A phenylalanine stood on one strand of the target, just ahead of a pair of cysteines, in a patch that mixed oily side chains with charged ones. That target was the N-terminal domain-containing thiol:disulfide interchange protein DsbD from Sandaracinus amylolyticus, possibly as a single domain. Nothing here was measured in an experiment: structures and outcomes alike were computed.

Target sequence: MLAISIATFVARAQSAPAIEVALDPPARIAVGARAEVIVRVRAGERAGRPMLITPSSEGSAIEVVRGRLTRGDAEDASGELRFRVPIVARTAGTAVMRVRIDGFECEAGHCRALVVEASAPIEVLPAS

Starting binder, 64 residues long: MKEVLDDGDEDFLAALIRHVLSRERGRRDGRAPSFDEVYREVRKQYKVPRAVLERAFRRIARAA

The two are predicted to dock like this:
Amino acid sequence: MLAISIATFVARAQSAPAIEVALDPPARIAVGARAEVIVRVRAGERAGRPMLITPSSEGSAIEVVRGRLTRGDAEDASGELRFRVPIVARTAGTAVMRVRIDGFECEAGHCRALVVEASAPIEVLPAS
Amino acid sequence: MKEVLDDGDEDFLAALIRHVLSRERGRRDGRAPSFDEVYREVRKQYKVPRAVLERAFRRIARAA
Repeated sequence: MLAISIATFVARAQSAPAIEVALDPPARIAVGARAEVIVRVRAGERAGRPMLITPSSEGSAIEVVRGRLTRGDAEDASGELRFRVPIVARTAGTAVMRVRIDGFECEAGHCRALVVEASAPIEVLPAS
Repeated sequence: MKEVLDDGDEDFLAALIRHVLSRERGRRDGRAPSFDEVYREVRKQYKVPRAVLERAFRRIARAA
């Protein structure tokens, strides 16, 4: 008989990550095509603070046309910021789109910098 | 690995400088850090030309 004392008082995490990031890449694109990756950012009450969005790619299959966006580039809908990141498909293969977000978290007059990263694969098909 | 900052990042640079000032002042018993100390701390996480950061730093001092 296992006497499990009810130490299930493990504090339930009440806070989500300070900044949540998700990428919505095109499913597939062909060499030469231009597309947009939608970066969705949920920052809660932090959404109005300065923010840097630094998209990049691993490998050469895609080119990130715009390597920096700021809070002013966002489309704001119901507490979610959306950033349209233009890309160009350059060579066939798999690329990894990476996004770094630099922001701030403030509590009781104290602010600290924070960094969140997200990534997603993009398949680039040969041109027809 | 370090994000590159330039003159176009004015709002972020201002917030970053204020963050560094607050943090470093706490570590120095309230003594305000010099620009050189702020620059060294910023460069740990970001690539930014000295002149760019110094202009942003002066802008904060004028707005105060």

A script chose the replacements, and each design was compared with the reference, meaning the best binder so far. At the outset this was the starting sequence, which had no reliable predicted placement on the target.

The first design carried F12P in the binder's first helix, where the phenylalanine had no assignable partners. With F12P in place, the target was predicted to be engaged less well than by the reference. The placement stayed uncertain, so contacts offered no explanation, though proline often disrupts a helix.

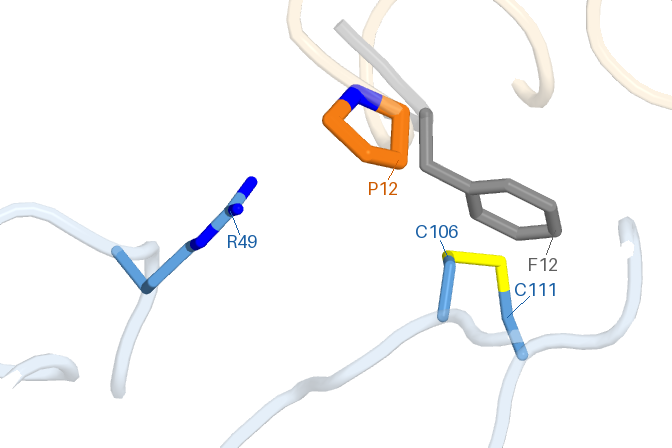
F12P near the target's R49, C106 and C111, with the old side chain in gray, the new one in orange and target residues in blue. In every panel, a dashed line is a polar contact in that particular model; the discussion ignores those that don't recur across predictions.

A15L and H19R came together in the same helix, neither original residue having known contacts. This variant was expected to associate less readily than the reference. It found no dependable pose either, and the loss could not be pinned on one replacement.

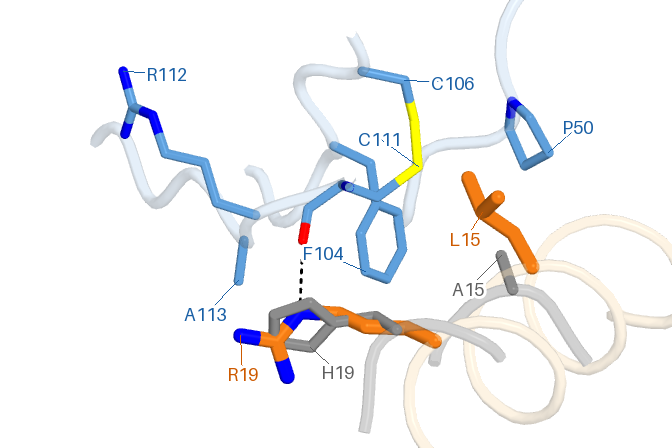
A15L and H19R with the target's P50, F104, C106, C111, R112 and A113.

E3D and D9E swapped the lengths of two acidic side chains, both without established partners, in the binder's opening loop. The model suggested that recognition of the target was essentially unaffected. The charges were preserved, and the binder's position remained unresolved.

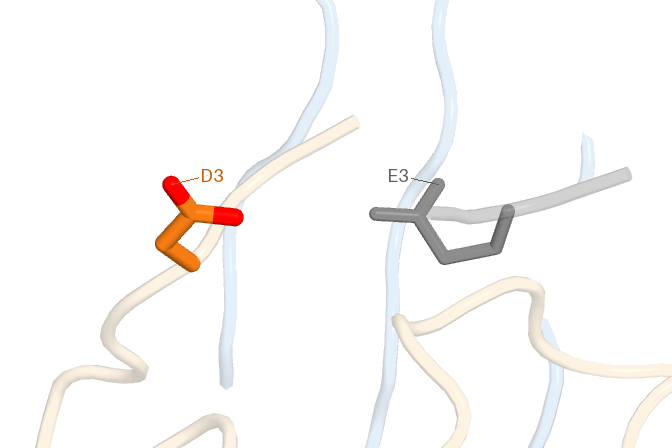
E3D, with no target residue close enough to draw.

M1E put an acid at the binder's tip, replacing a methionine whose surroundings were undefined. As a variant of the reference, it was predicted to be about equally effective. The glutamate made no lasting contact with the target, which may be why it mattered little.

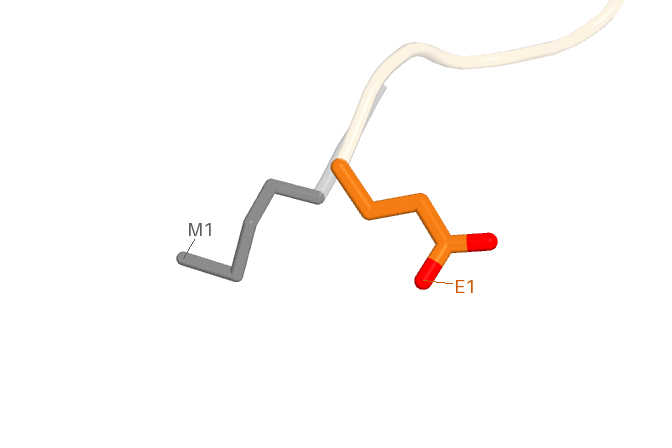
M1E, with no target residue within drawing range.

L16A trimmed a first-helix leucine that had no identifiable partner. With the alanine in place, predicted engagement was about as good as the reference's. A16 did rest against the target's F104, but that contact brought no evident gain.

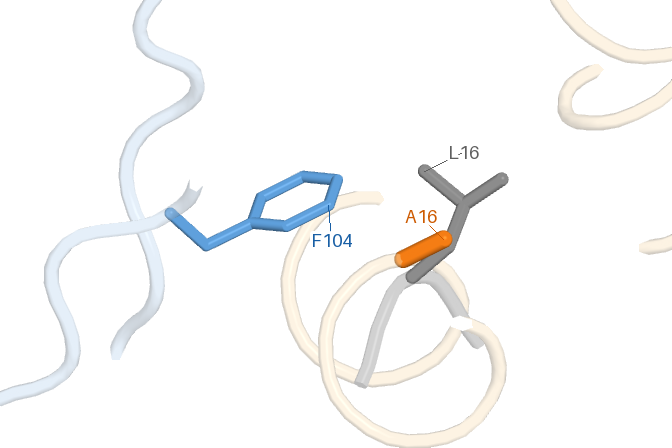
L16A beside the target's F104.

V4M lengthened a hydrophobic side chain in the opening loop, again with no known contacts to lose. The variant was computed to associate about as readily as the reference. Its pose was still uncertain, and the starting sequence remained the reference.

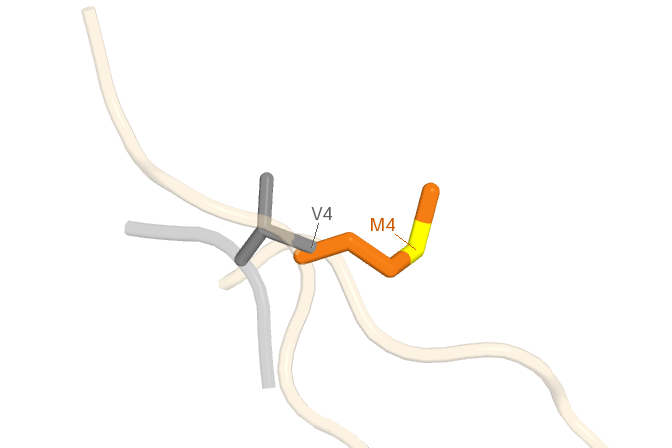
V4M, with no target residue nearby to show.

E3P replaced the neighbouring glutamate, also without defined partners, with proline. The model suggested that this greatly enhanced recognition, and the design became the reference. The binder now had a credible pose, with P3 lying against the target's L52 and R100. Proline probably stiffened the loop while offering a small nonpolar surface to the leucine and the arginine's hydrocarbon stem. The aspartate tried here earlier could have done neither.

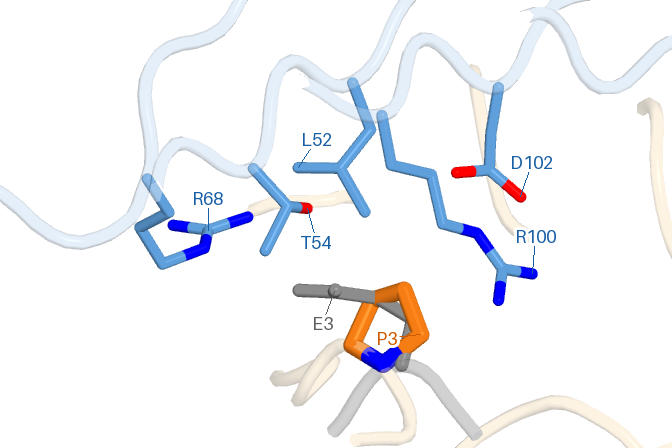
E3P among the target's L52, T54, R68, R100 and D102.

The next design combined D9N and L16G. In the new reference, the binder's D9 formed a salt bridge with the target's R68, and L16 packed against the target's F104. This variant was predicted to be a far weaker binder, and it lost its defined pose. Asparagine removed the charge, while glycine removed a side chain and may have loosened the helix. Either or both could have been responsible.

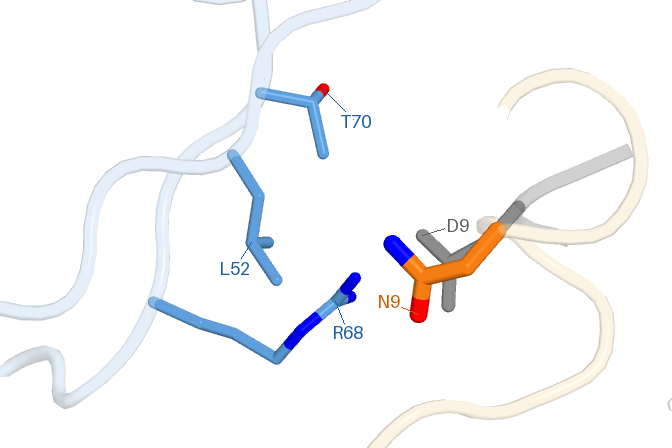
D9N superimposed on the reference pose, near the target's L52, R68 and T70.

M1Y was paired with Q45G, in the binder's second helix. Both original residues only grazed the target's R100. With these replacements, the target was expected to be engaged less well than by the reference. Y1 settled against the target's T54, while G45 kept no steady contact. A lost glutamine contact or a floppier helix might have outweighed the new packing, but the two replacements were not tested separately.

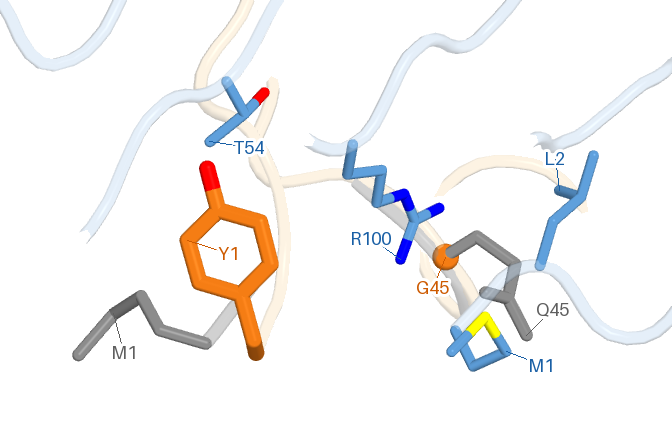
M1Y and Q45G in the binder, with the target's own M1, L2, T54 and R100.

D9E, this time alone, lengthened the acid that paired with the target's R68 by one methylene. The variant was predicted to associate far less readily than the reference, and no trustworthy pose remained. Since the charge was unchanged, the salt bridge apparently depended on aspartate's reach and geometry. The same replacement had passed unnoticed alongside E3D, perhaps because there was then no settled interface to disturb.

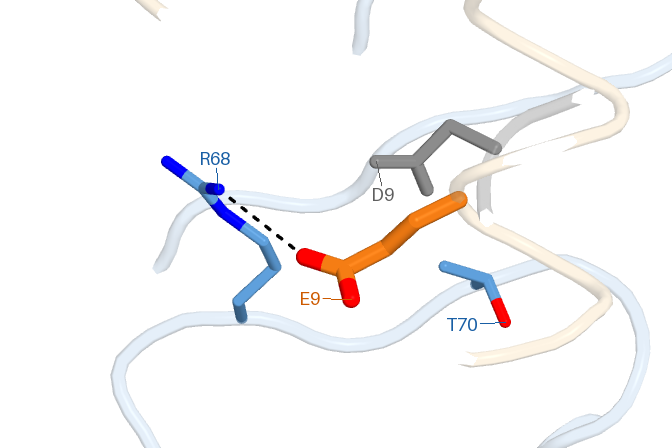
D9E near the target's R68 and T70.

F12W enlarged a binder ring that nestled among the target's P50, M51, L52, D102 and F104. The model suggested that this severely hindered recognition, leaving the placement uncertain. Tryptophan was probably too bulky for a hollow that phenylalanine already filled. Together with the proline result, this pointed to a need for a helix-compatible side chain of the right size.

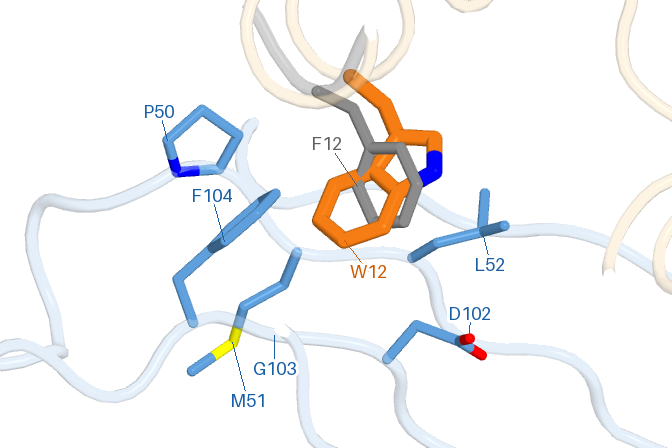
F12W with the target's P50, M51, L52, D102, G103 and F104.

D6Y put an aromatic ring in the opening loop, where the aspartate had no persistent target contact. As a variant of the reference, it was a stronger predicted binder, and it was carried forward. Y6 packed against the target's R68. Aromatic rings sit well against arginine's flat, charged head, so the tyrosine plausibly gave R68 a partner that complemented the salt bridge from D9.

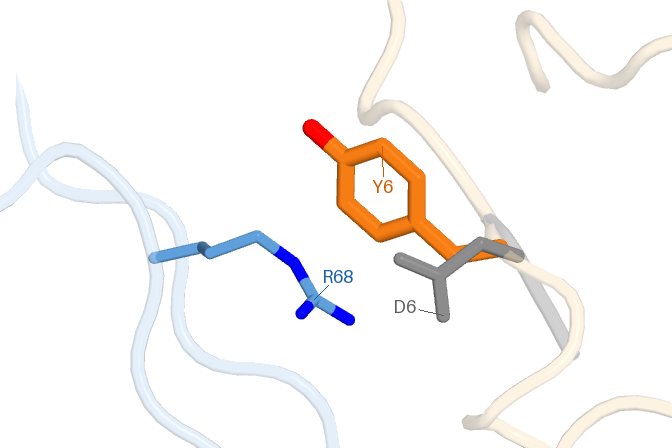
D6Y beside the target's R68.

D29G removed an acid from the loop following the binder's first helix, where it had no regular contact with the target. With glycine there, predicted engagement roughly matched the reference, which stayed in place. G29 made no steady contact either, consistent with a position outside the interface.

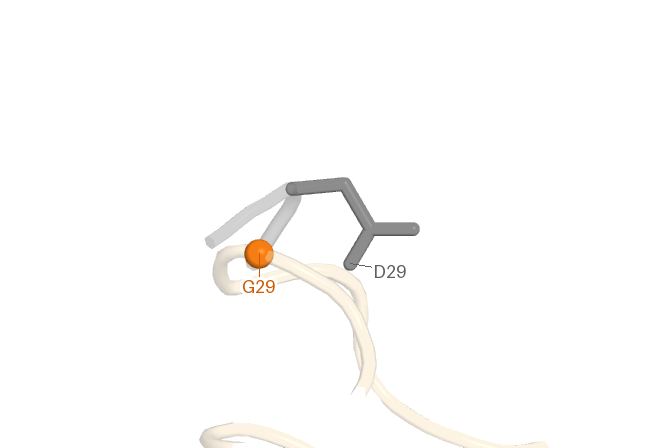
D29G, with no target residue close enough to appear.

M1N arrived together with A15L. The binder's M1 had brushed the target's R100, and A15 had rested on the target's F104. This variant was expected to associate more readily, and it became the reference with both replacements. N1 only skimmed the target's T54 and R100, whereas L15 reached across its P50, F104 and C111. Fuller coverage of that hydrophobic patch was a plausible reason, although no design isolated the leucine. A15L had also been part of a weaker predicted binder, with H19R and before the pose settled, so any benefit may have depended on context.

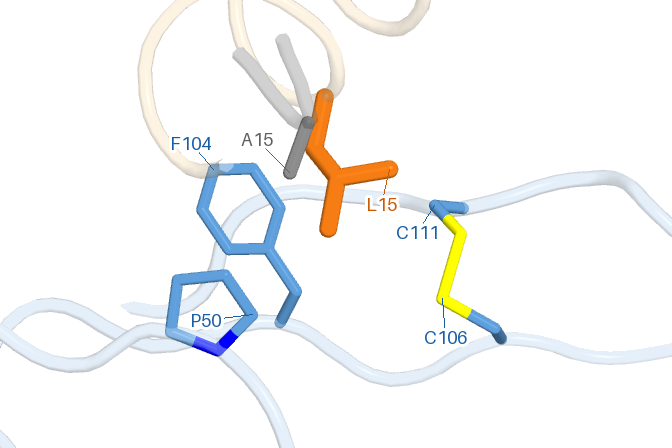
A15L with the target's P50, F104, C106 and C111.

D11E extended a first-helix acid that made glancing contact with the target's P50. The model suggested little effect on recognition, and the replacement was not kept. E11 packed more fully against P50, but extra contact from a flexible, charged side chain seemed to be worth little here.

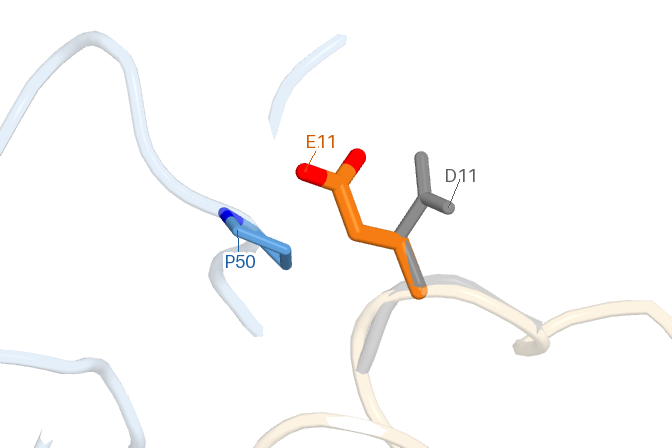
D11E next to the target's P50.

Y46I replaced a tyrosine in the loop after the binder's second helix, which both hydrogen-bonded to the target's D102 and packed against it. This variant was predicted to be a much weaker binder than the reference, with no reliable pose. Isoleucine had neither the hydroxyl nor the flat ring, and it probably left the target's carboxylate beside an oily group without a polar partner.

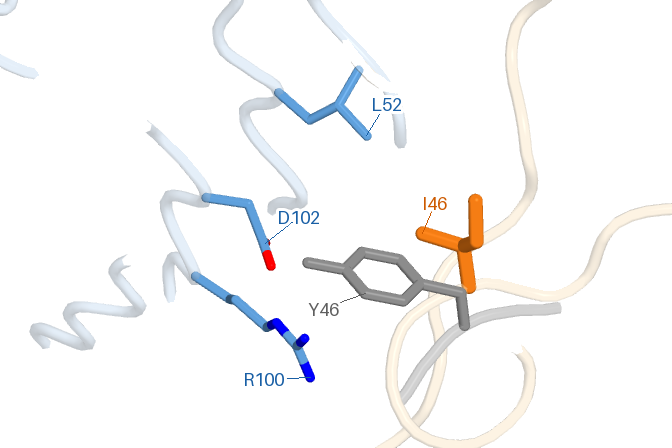
Y46I superimposed on the reference pose, with the target's L52, R100 and D102.

V4T added a hydroxyl at a binder position that hydrogen-bonded to the target's R68 through backbone. With threonine in place, the target was predicted to be engaged about as well as by the reference, so valine stayed. The backbone bond survived, which likely explained the indifference to a side chain of similar shape.

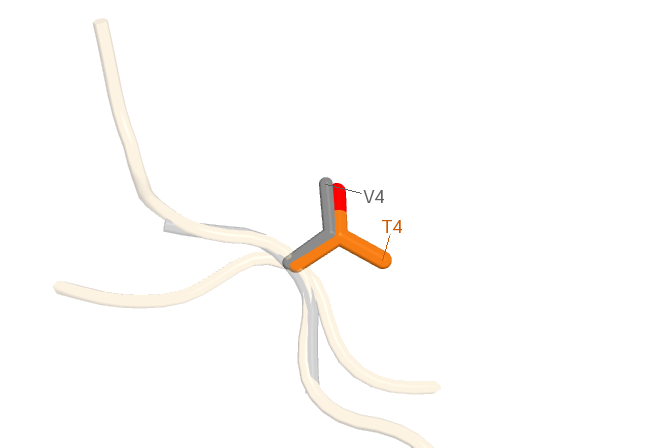
V4T, with no target residue drawn around the side chain.

D9L exchanged the binder's salt-bridge partner for the target's R68 for a similarly branched but nonpolar residue. The variant was computed to associate far less readily than the reference, and its placement became unreliable. Leucine could not pair with arginine's charge. Alongside the glutamate result, this suggested that position 9 needed both a negative charge and a short reach.

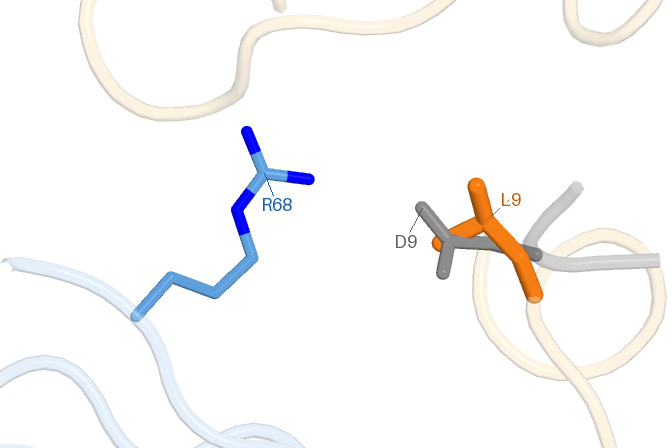
D9L beside the target's R68.

The best design overall was the one completed by M1N and A15L, which also retained E3P and D6Y. It was predicted to bind far better than the start, with a confidently modelled interface.

Its sequence: NKPVLYDGDEDFLALLIRHVLSRERGRRDGRAPSFDEVYREVRKQYKVPRAVLERAFRRIARAA

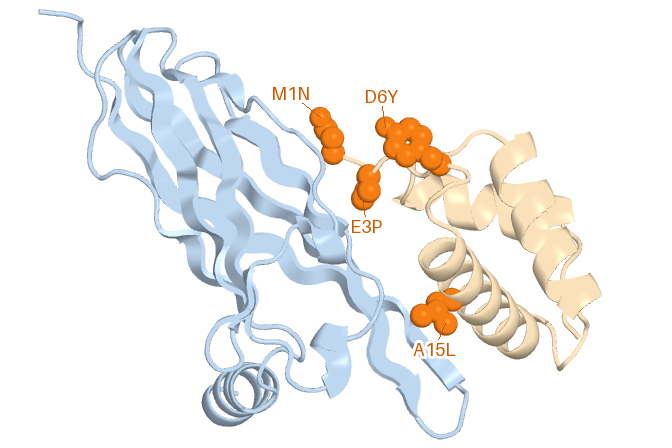
The final complex, with the target in pale blue, the binder in pale orange and the side chains that differ from the start as orange spheres.

The predictions favored a binder that covered the target's hydrophobic patch and gave the nearby charges well-fitted partners. The binder's F12 sat among the target's P50, L52, D102 and F104, with the leucines at 15 and 16 extending the cover over F104. At the edge, the binder's H19 lay against the target's R112 and A113 and hydrogen-bonded to the backbone of A113.

In the opening loop, the predictions favored proline at 3 against the target's R100, with the binder's L5 resting on the target's L52. The target's R68 was best served by a short acid at 9, an aromatic ring at 6 and a backbone hydrogen bond at 4. Further along, the binder's Q45 hydrogen-bonded to the target's R100, and tyrosine at 46 supplied a ring and a hydrogen bond for the target's D102.

Positions 4, 11 and 29 tolerated the replacements tried. What the predictions disfavored was a longer or uncharged residue at 9, proline or a bulkier ring at 12, and a purely aliphatic side chain at 46.